Client: The target is a NIPSNAP domain-containing protein: MSQYQLRVYTLRSPEALVAYENIWSQHIPGMAKHRITTHGVWTVPAAPGSEEPQLYALVSYRDADDVQERLEAYLSSPEFRADMEGFDISQIVGVAESVLTPTADSPLR

The starting nanobody, numbered sequentially along its chain, is: QVQLQESGGGLVQAGGSLRLSCAASGFTISKYLMGWYRQAPGKEREFVAAILTDEFTQYADSVKGRFTISRDNAKNTVYLQMNSLKPEDTAVYYCAARNIYGPKPQEYWGQGTQVTVSS

Folding the sequences together gives this model.
């Protein structure tokens, strides 16, 4: 009954990744106020020959909610501004998202 | 498909002002992290300002209080108001867009507009 989204953030450096990990610990409760649930946050080291590591975040939205509307509401919120305080947003190289639909027997539904 | 076109650059005396514009086509700017970067000859490109929403902007320390980033979503255009210009602000200014939605990270750059600040 939930709409799942995998978000993949690419950071410019290992140092930026560490900083962004700390930001995500604040994002979890901040997004919850906007009905966005975080199920996991992971890091992936840069591929060989690259210095651009990644952070993966699995979130979900209620079935009745509009995903883009909820995300835009959070991004425009005081919670988001507070979460991002002191973090140089230009250190995020890019963000990829995938919409995920649980299978019938998925433990997350 | 996606294009970013900067305009508004030019020659200005120190202490003066300029407003740069970045007209976007092929995407809706309200769904992107929009930014301004600059590059002086022989230097690396550096961050100047970014806007994600009307409520979220960031600035490089060197331009805080002097530059203002803004957007007009109806015109699909981002602006950089540059006040109290200094010779150190001389650079080619680039508009950039990074998606915050979609299956792949995408980054788009304009061609740049020259800003020259004379003493």
């Amino acid at each position: 009954m939930s709409q799942y989204q995998l978000r993949v953030y690419t950071l410019r450096s290992p140092e930026a990744l560490v900083a962004y990990e700390n930001i995500w610990s604040q994002h979890i409760p901040g997004m919850a106020k906007h009905r966005i649930t975080t199920h996991g946050v992971w890091t992936v080291p840069a591929a060989p020959g690259s210095e651009e590591p990644q952070l993966y975040a699995l979130v979900s939205y209620r079935d009745a909610d509009d995903v883009q509307e909820r995300l835009e509401a959070y991004l425009s919120s005081p919670e988001f501004r507070a979460d991002m305080e002191g973090f140089d947003i230009s250190q995020i190289v890019g963000v990829a998202e995938s919409v995920l639909t649980p299978t019938a027997d998925s433990p997350l539904r | 498909q996606v294009q970013l076109q900067e305009s508004g650059g030019g020659l200005v005396q120190a202490g003066g002002s300029l407003r740069l514009s970045c007209a976007a086509s092929g995407f809706t700017i309200s769904k992107y992290l929009m930014g301004w970067y600059r590059q002086a000859p022989g230097k690396e490109r550096e961050f100047v300002a970014a806007i994600l929403t009307d409520e979220f902007t960031q600035y490089a320390d060197s331009v805080k209080g002097r530059f203002t980033i803004s957007r007009d979503n109806a015109k699909n255009t981002v602006y950089l108001q540059m006040n109290s210009l200094k010779p150190e602000d001389t650079a080619v200014y680039y508009c950039a867009a990074r998606n915050i939605y979609g299956p792949k990270p995408q980054e788009y750059w304009g061609q740049g507009t020259q800003v020259t600040v004379s003493s």

Consultant: All structures and binding effects here are computed predictions, untested by experiment.

Client: Binder K31 forms a salt bridge with target E72, and binder P105 rests on target G94 and A96. With K31→R + P105→M, does the binder hold on any differently?

Consultant: Yes, it is predicted to lose hold. No reliable pose emerges, so contacts cannot say which change is responsible.

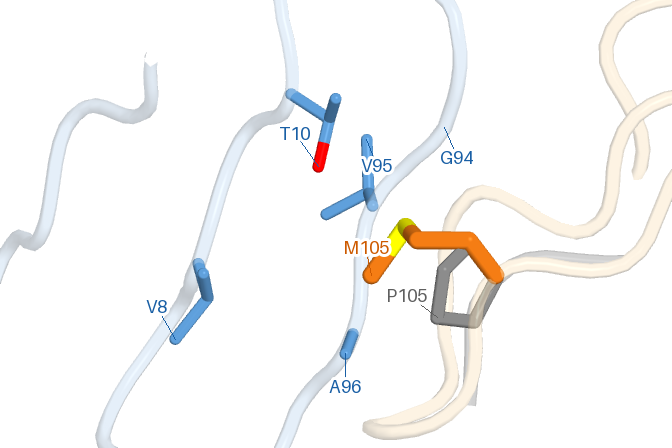
P105→M overlaid on the earlier pose, with the old side chain gray, the new one orange and target residues including G94 and A96 blue. Here and below, any dashes link polar atoms that lie close in one sampled model; the text counts only contacts that most of the models share.

Client: In CDR3, R98 touches target V93 near R12, I100's backbone bonds to target R7, and P103 grazes target A96 and E97. What's the verdict on R98→T + I100→S + P103→F?

Consultant: Unfavorable: much weaker predicted binding. The mutant has no dependable placement, and the changes cannot be judged separately.

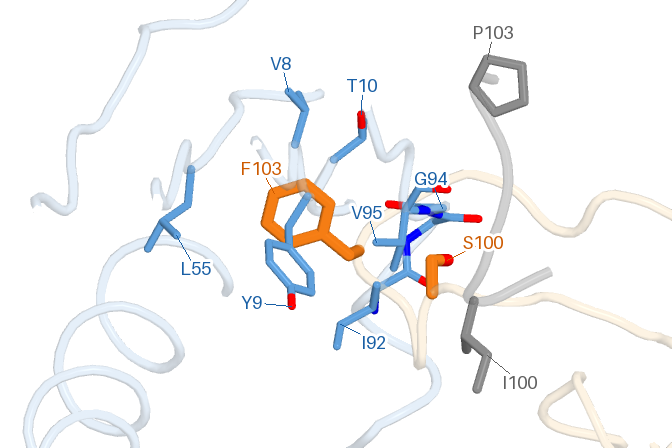
P103→F + I100→S overlaid on the earlier pose, near target Y9, I92 and V95.

Client: Binder Y101 lies against target Q68, L71 and E97, and binder G102 hydrogen-bonds to that glutamate. Would Y101→V + G102→L make a stronger or weaker binder?

Consultant: Far weaker, by prediction, with no trustworthy pose. Losing the ring may cost packing, and leucine may crowd a spot where glycine lets the backbones meet.

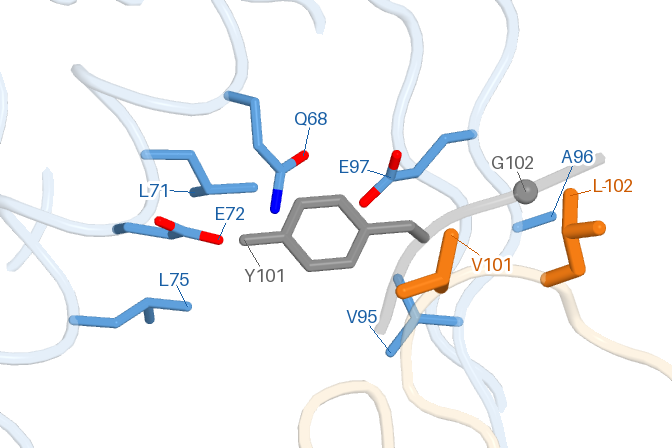
Y101→V + G102→L beside target Q68, L71 and E97.

Client: Back to the binder residues touching target E72, G94 and A96: does K31→R + P105→A alter the hold?

Consultant: Not really; predicted binding is about the same, so the start remains the working design. R31 only brushes target Q68 and E72, while A105 still meets target G94. Since K31→R also accompanies P105→M, position 105 appears to tolerate a small side chain better than a long one.

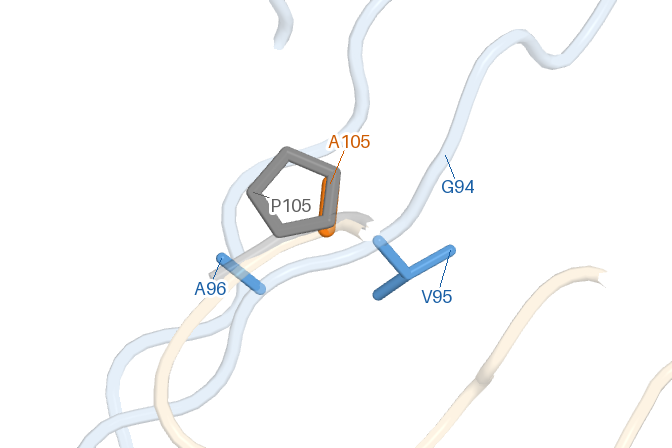
P105→A beside target G94, V95 and A96.

Client: Binder N99 hardly reaches target V95, next to the residues under binder P105. What's the verdict on N99→T + P105→A?

Consultant: Favorable: stronger predicted binding, and this becomes the working design. T99 bonds backbone to backbone with target V95, A105 contacts target G94 and V95, and binder K31 gains a hydrogen bond to target Q68. Threonine favors extended backbones, which may help CDR3 pair with the target strand, though neither change appears alone.

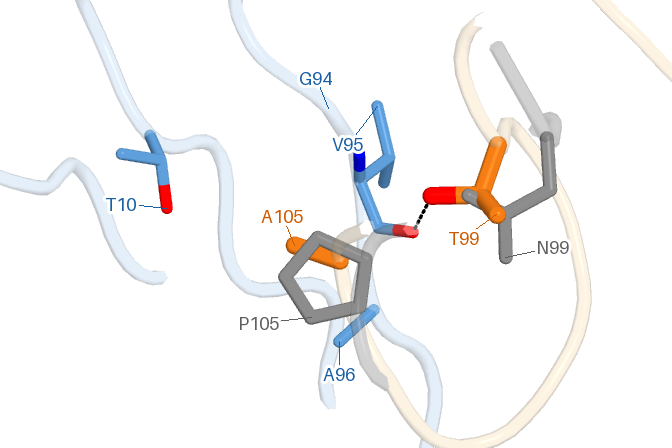
N99→T + P105→A along target G94, V95 and A96.

Client: Binder R98 now touches target I92 and V93, Y101 meets target L71 and E97, and E107 forms a salt bridge with target R12. Is R98→K + Y101→F + E107→Y stronger or weaker?

Consultant: Neither; modelled binding is comparable, and the working design stays. K98 bonds to the target backbone at S90 and I92, F101 keeps the ring's contacts, and Y107 skims target V93. The salt bridge goes, as do binder K31's links to target Q68 and E72. Less repulsion between position 98 and target R12 may offset those losses.

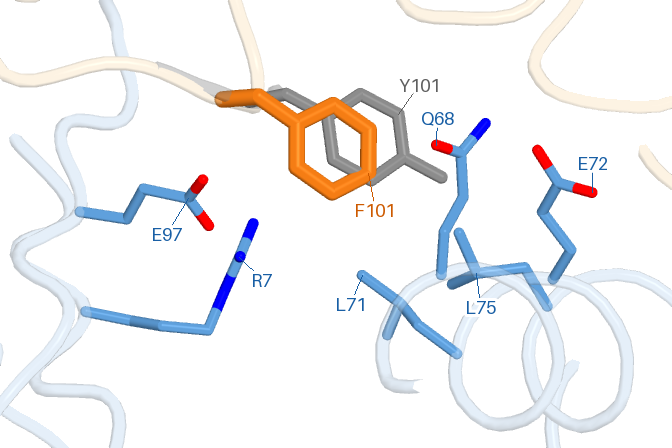
Y101→F beside target L71 and E97.

Client: In CDR2, Q58 hydrogen-bonds to the target backbone at F87 and I89 and leans on the latter. Does Q58→I affect the hold?

Consultant: Yes, the predicted hold drops sharply, with no settled pose. Isoleucine's side chain cannot make those hydrogen bonds, a likely cause.

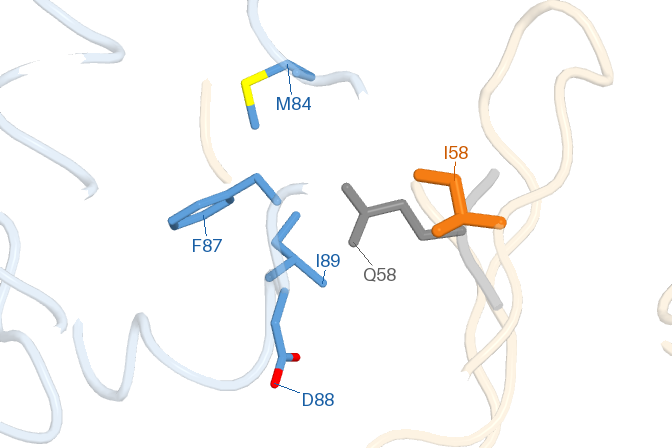
Q58→I near target F87 and I89.

Client: And the verdict on Q58→W, replacing that same backbone-binding glutamine?

Consultant: Unfavorable: weaker predicted binding. W58 keeps a bond to target F87 and lies against target D88 and I89, but loses the bond to the latter. The pose shifts: CDR3 gains contacts, while binder K31, Y37 and T53 lose some. The bulky ring probably cannot reproduce the amide's fit.

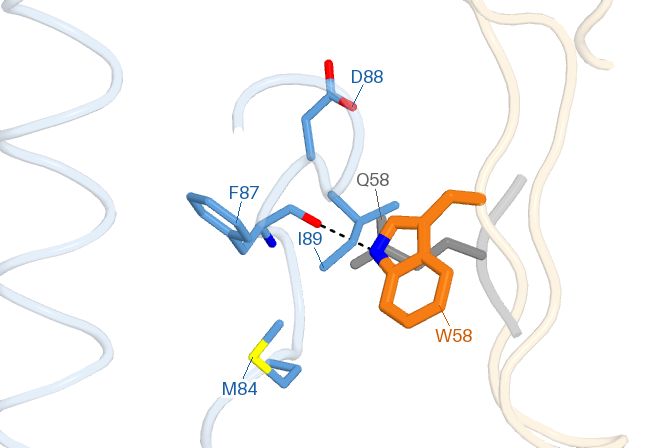
Q58→W near target F87, D88 and I89.

Client: Binder I29 has no steady contact, K31 engages target Q68 and E72, and R98 touches target I92 and V93, close to R12. Is I29→V + K31→R + R98→Q stronger or weaker?

Consultant: Stronger, as computed, and all three changes enter the working design. V29 still lacks a steady contact, R31 merely grazes target Q68, and Q98 rests on target V93. Removing a positive charge beside target R12 plausibly helps, but that effect is not isolated.

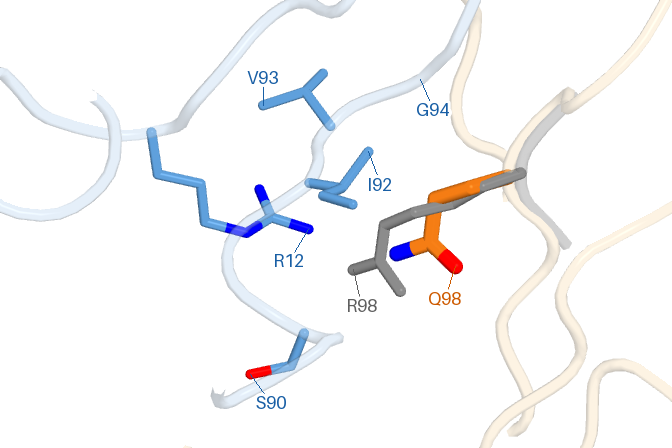
R98→Q near target R12, I92 and V93.

Client: Binder A50 just reaches target I89, while E55 touches target S76 and bonds through its backbone to target R81. Does A50→M + E55→Q hold on differently?

Consultant: Yes, it is expected to hold far less well. Yet M50 packs against target I89 and S90, and Q55 hydrogen-bonds to target S76, so the contacts don't explain the loss. Crowding, or removing a negative charge near target R81, might contribute.

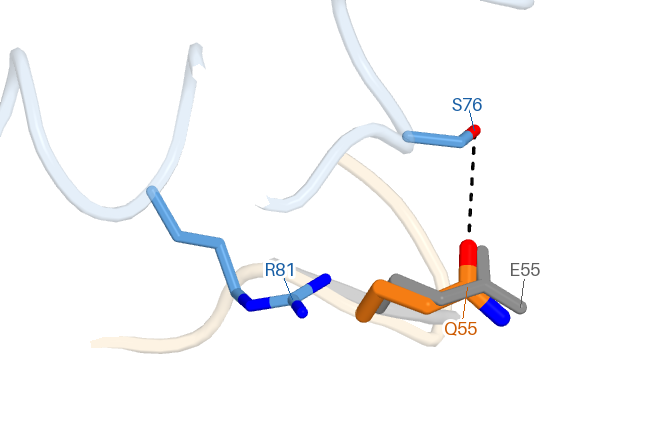
E55→Q beside target S76 and R81.

Client: Binder Q98 sits against target V93. What's the verdict on Q98→T?

Consultant: Favorable: stronger predicted binding, so T98 joins the working design. It only brushes target I92, V93 and G94, so extra packing is an unlikely reason. A short, branched residue may steady the extended backbone, and binder E107 no longer sits near the like-charged target E52.

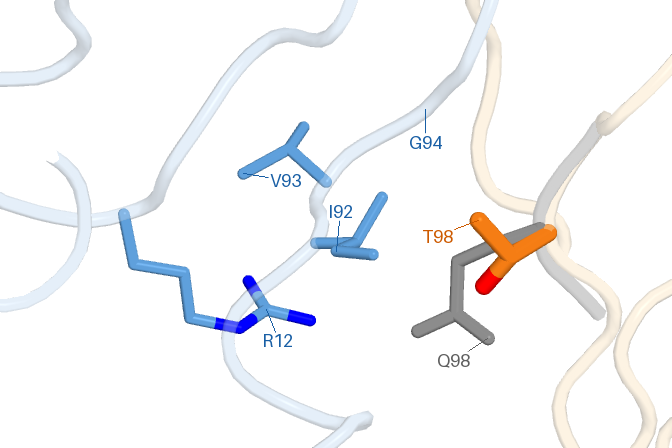
Q98→T near target I92, V93 and G94.

Client: Binder F56 nestles among target F80, R81, M84 and I89, T98 skims the target around V93, and A105 meets target G94 and V95. Would F56→L + T98→Y + A105→V be stronger or weaker?

Consultant: Much weaker in the prediction, without a credible pose. Leucine may underfill the ring's hydrophobic site, or the larger CDR3 residues may crowd the target strand.

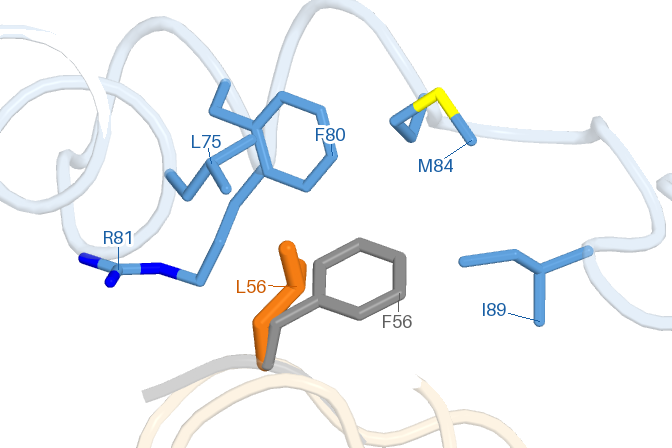
F56→L overlaid on the earlier pose, among target F80, R81, M84 and I89.

Client: Binder T53 touches target L75, Q58 bonds to target F87 and I89, and Q106 grazes target V93. Does T53→M + Q58→N + Q106→L alter the hold?

Consultant: Yes, the computed hold falls steeply, and the placement is uncertain. Asparagine may be too short for glutamine's bonds, consistent with the other losses at 58, though its companions could also matter.

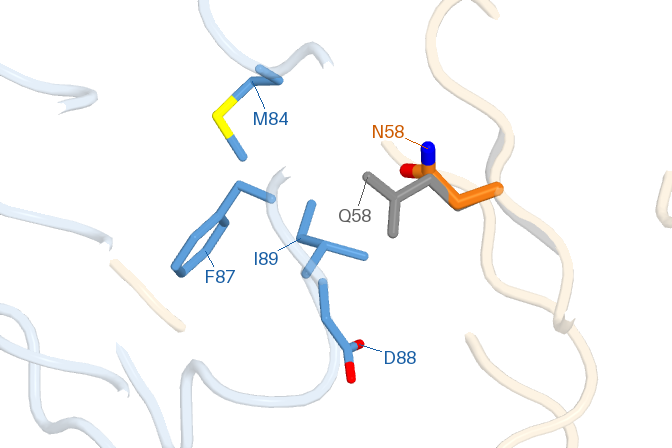
Q58→N overlaid on the earlier pose, near target F87 and I89.

Client: Binder E107 pairs with target R12 and touches target V93. What's the verdict on E107→W?

Consultant: Unfavorable: far weaker predicted binding. W107 touches target V93 and bonds to its backbone, but the salt bridge disappears, along with binder T99's backbone pairing and binder Y37's contact with target S90. The earlier mutant containing E107→Y loses the bridge without a net cost, so disturbed strand pairing may matter as well as charge.

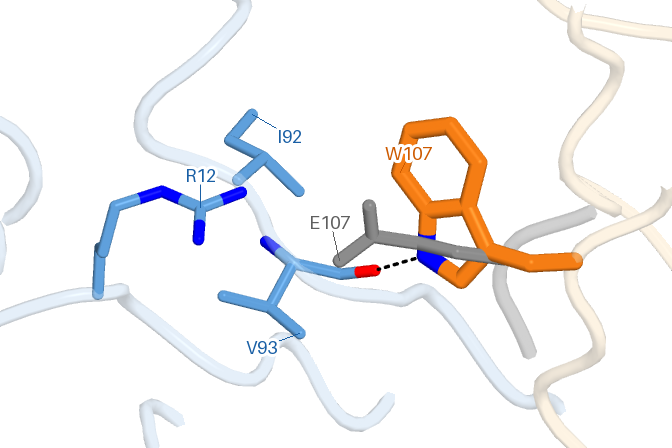
E107→W beside target R12 and V93.

Client: Binder L33, in CDR1, rests on target I89. Is L33→Y stronger or weaker?

Consultant: Far weaker, as modelled. Y33 touches both target I89 and I92, so the contacts offer no clear explanation. A larger, polar-tipped ring may fit this hydrophobic spot poorly.

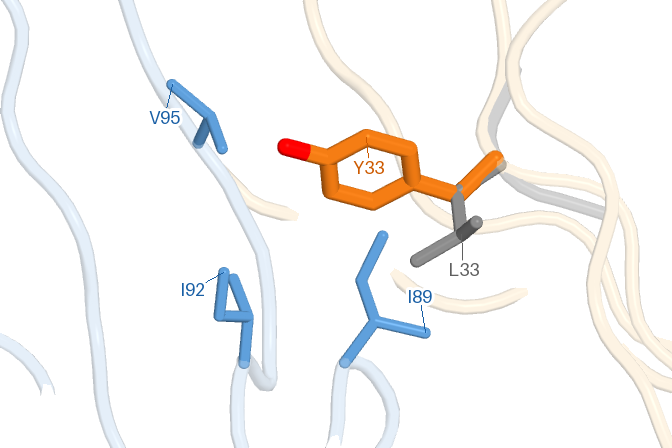
L33→Y beside target I89 and I92.

Client: Binder E55 meets target S76 and R81, I100's backbone bonds to target R7, and Y101 lies on target L71 and E97. Does E55→Q + I100→V + Y101→L hold on differently?

Consultant: Yes, its predicted hold is much poorer. Q55 gains a bond to target S76, but the bonds to target R81 and R7 vanish, and L101 misses target L71. Any of these losses could contribute.

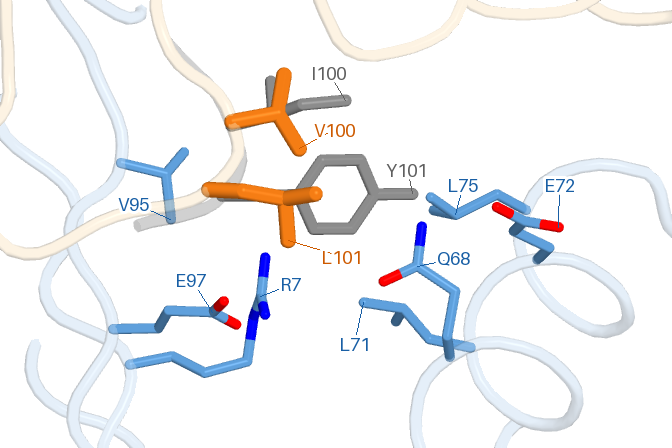
I100→V + Y101→L near target R7, L71 and E97.

Client: What's the verdict on Y101→F alone, at the ring touching target L71 and E97?

Consultant: Unfavorable: much weaker predicted binding, with no reliable pose. Only the hydroxyl is removed, and the contacts show no specific role for it. F101 is tolerated earlier alongside other changes, so its effect seems to depend on the surrounding sequence.

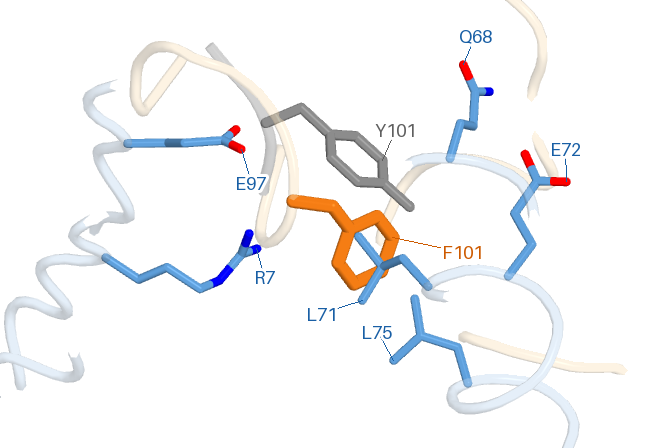
Y101→F near target Q68, L71 and E97.

Client: Which design ranks best overall?

Consultant: The working design with I29→V + K31→R + R98→T + N99→T + P105→A has a confidently modelled interface and far better predicted binding than the start: QVQLQESGGGLVQAGGSLRLSCAASGFTVSRYLMGWYRQAPGKEREFVAAILTDEFTQYADSVKGRFTISRDNAKNTVYLQMNSLKPEDTAVYYCAATTIYGPKAQEYWGQGTQVTVSS

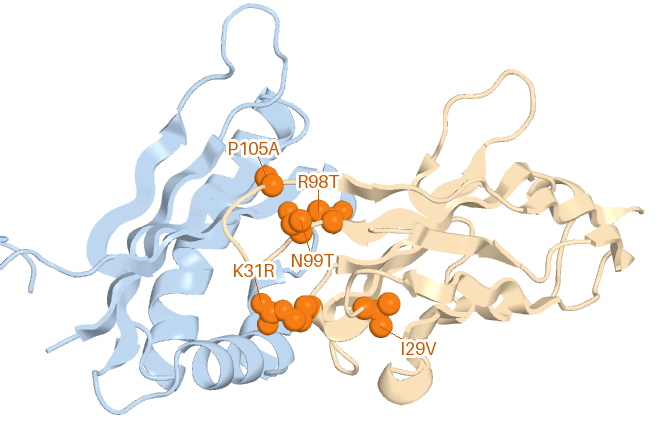
The whole final complex, with the target pale blue, the binder pale orange and side chains differing from the start as orange spheres.

Client: So what does this target want from a binder?

Consultant: The predictions favor hydrophobic packing on the target's helices: binder L33, L52 and F56 cover target F80, M84 and I89, flanked by binder T53 on target L75 and framework Y37 and F47 on target S90. Binder 58 does best as glutamine, whose amide reaches the target backbone.

Along the target strand from V93 to E97, they favor backbone pairing through binder T99 and G102, a short, neutral threonine at 98 and a small residue at 105. They also favor keeping binder Y101 against target L71 and acidic E107 beside target R12.

They disfavor bulky rings at binder 33 and 58, tryptophan at 107 and probably a positive charge at 98. Mutants that enlarge binder A50, neutralize E55 or shrink F56 also fare badly, though those changes appear only in combinations.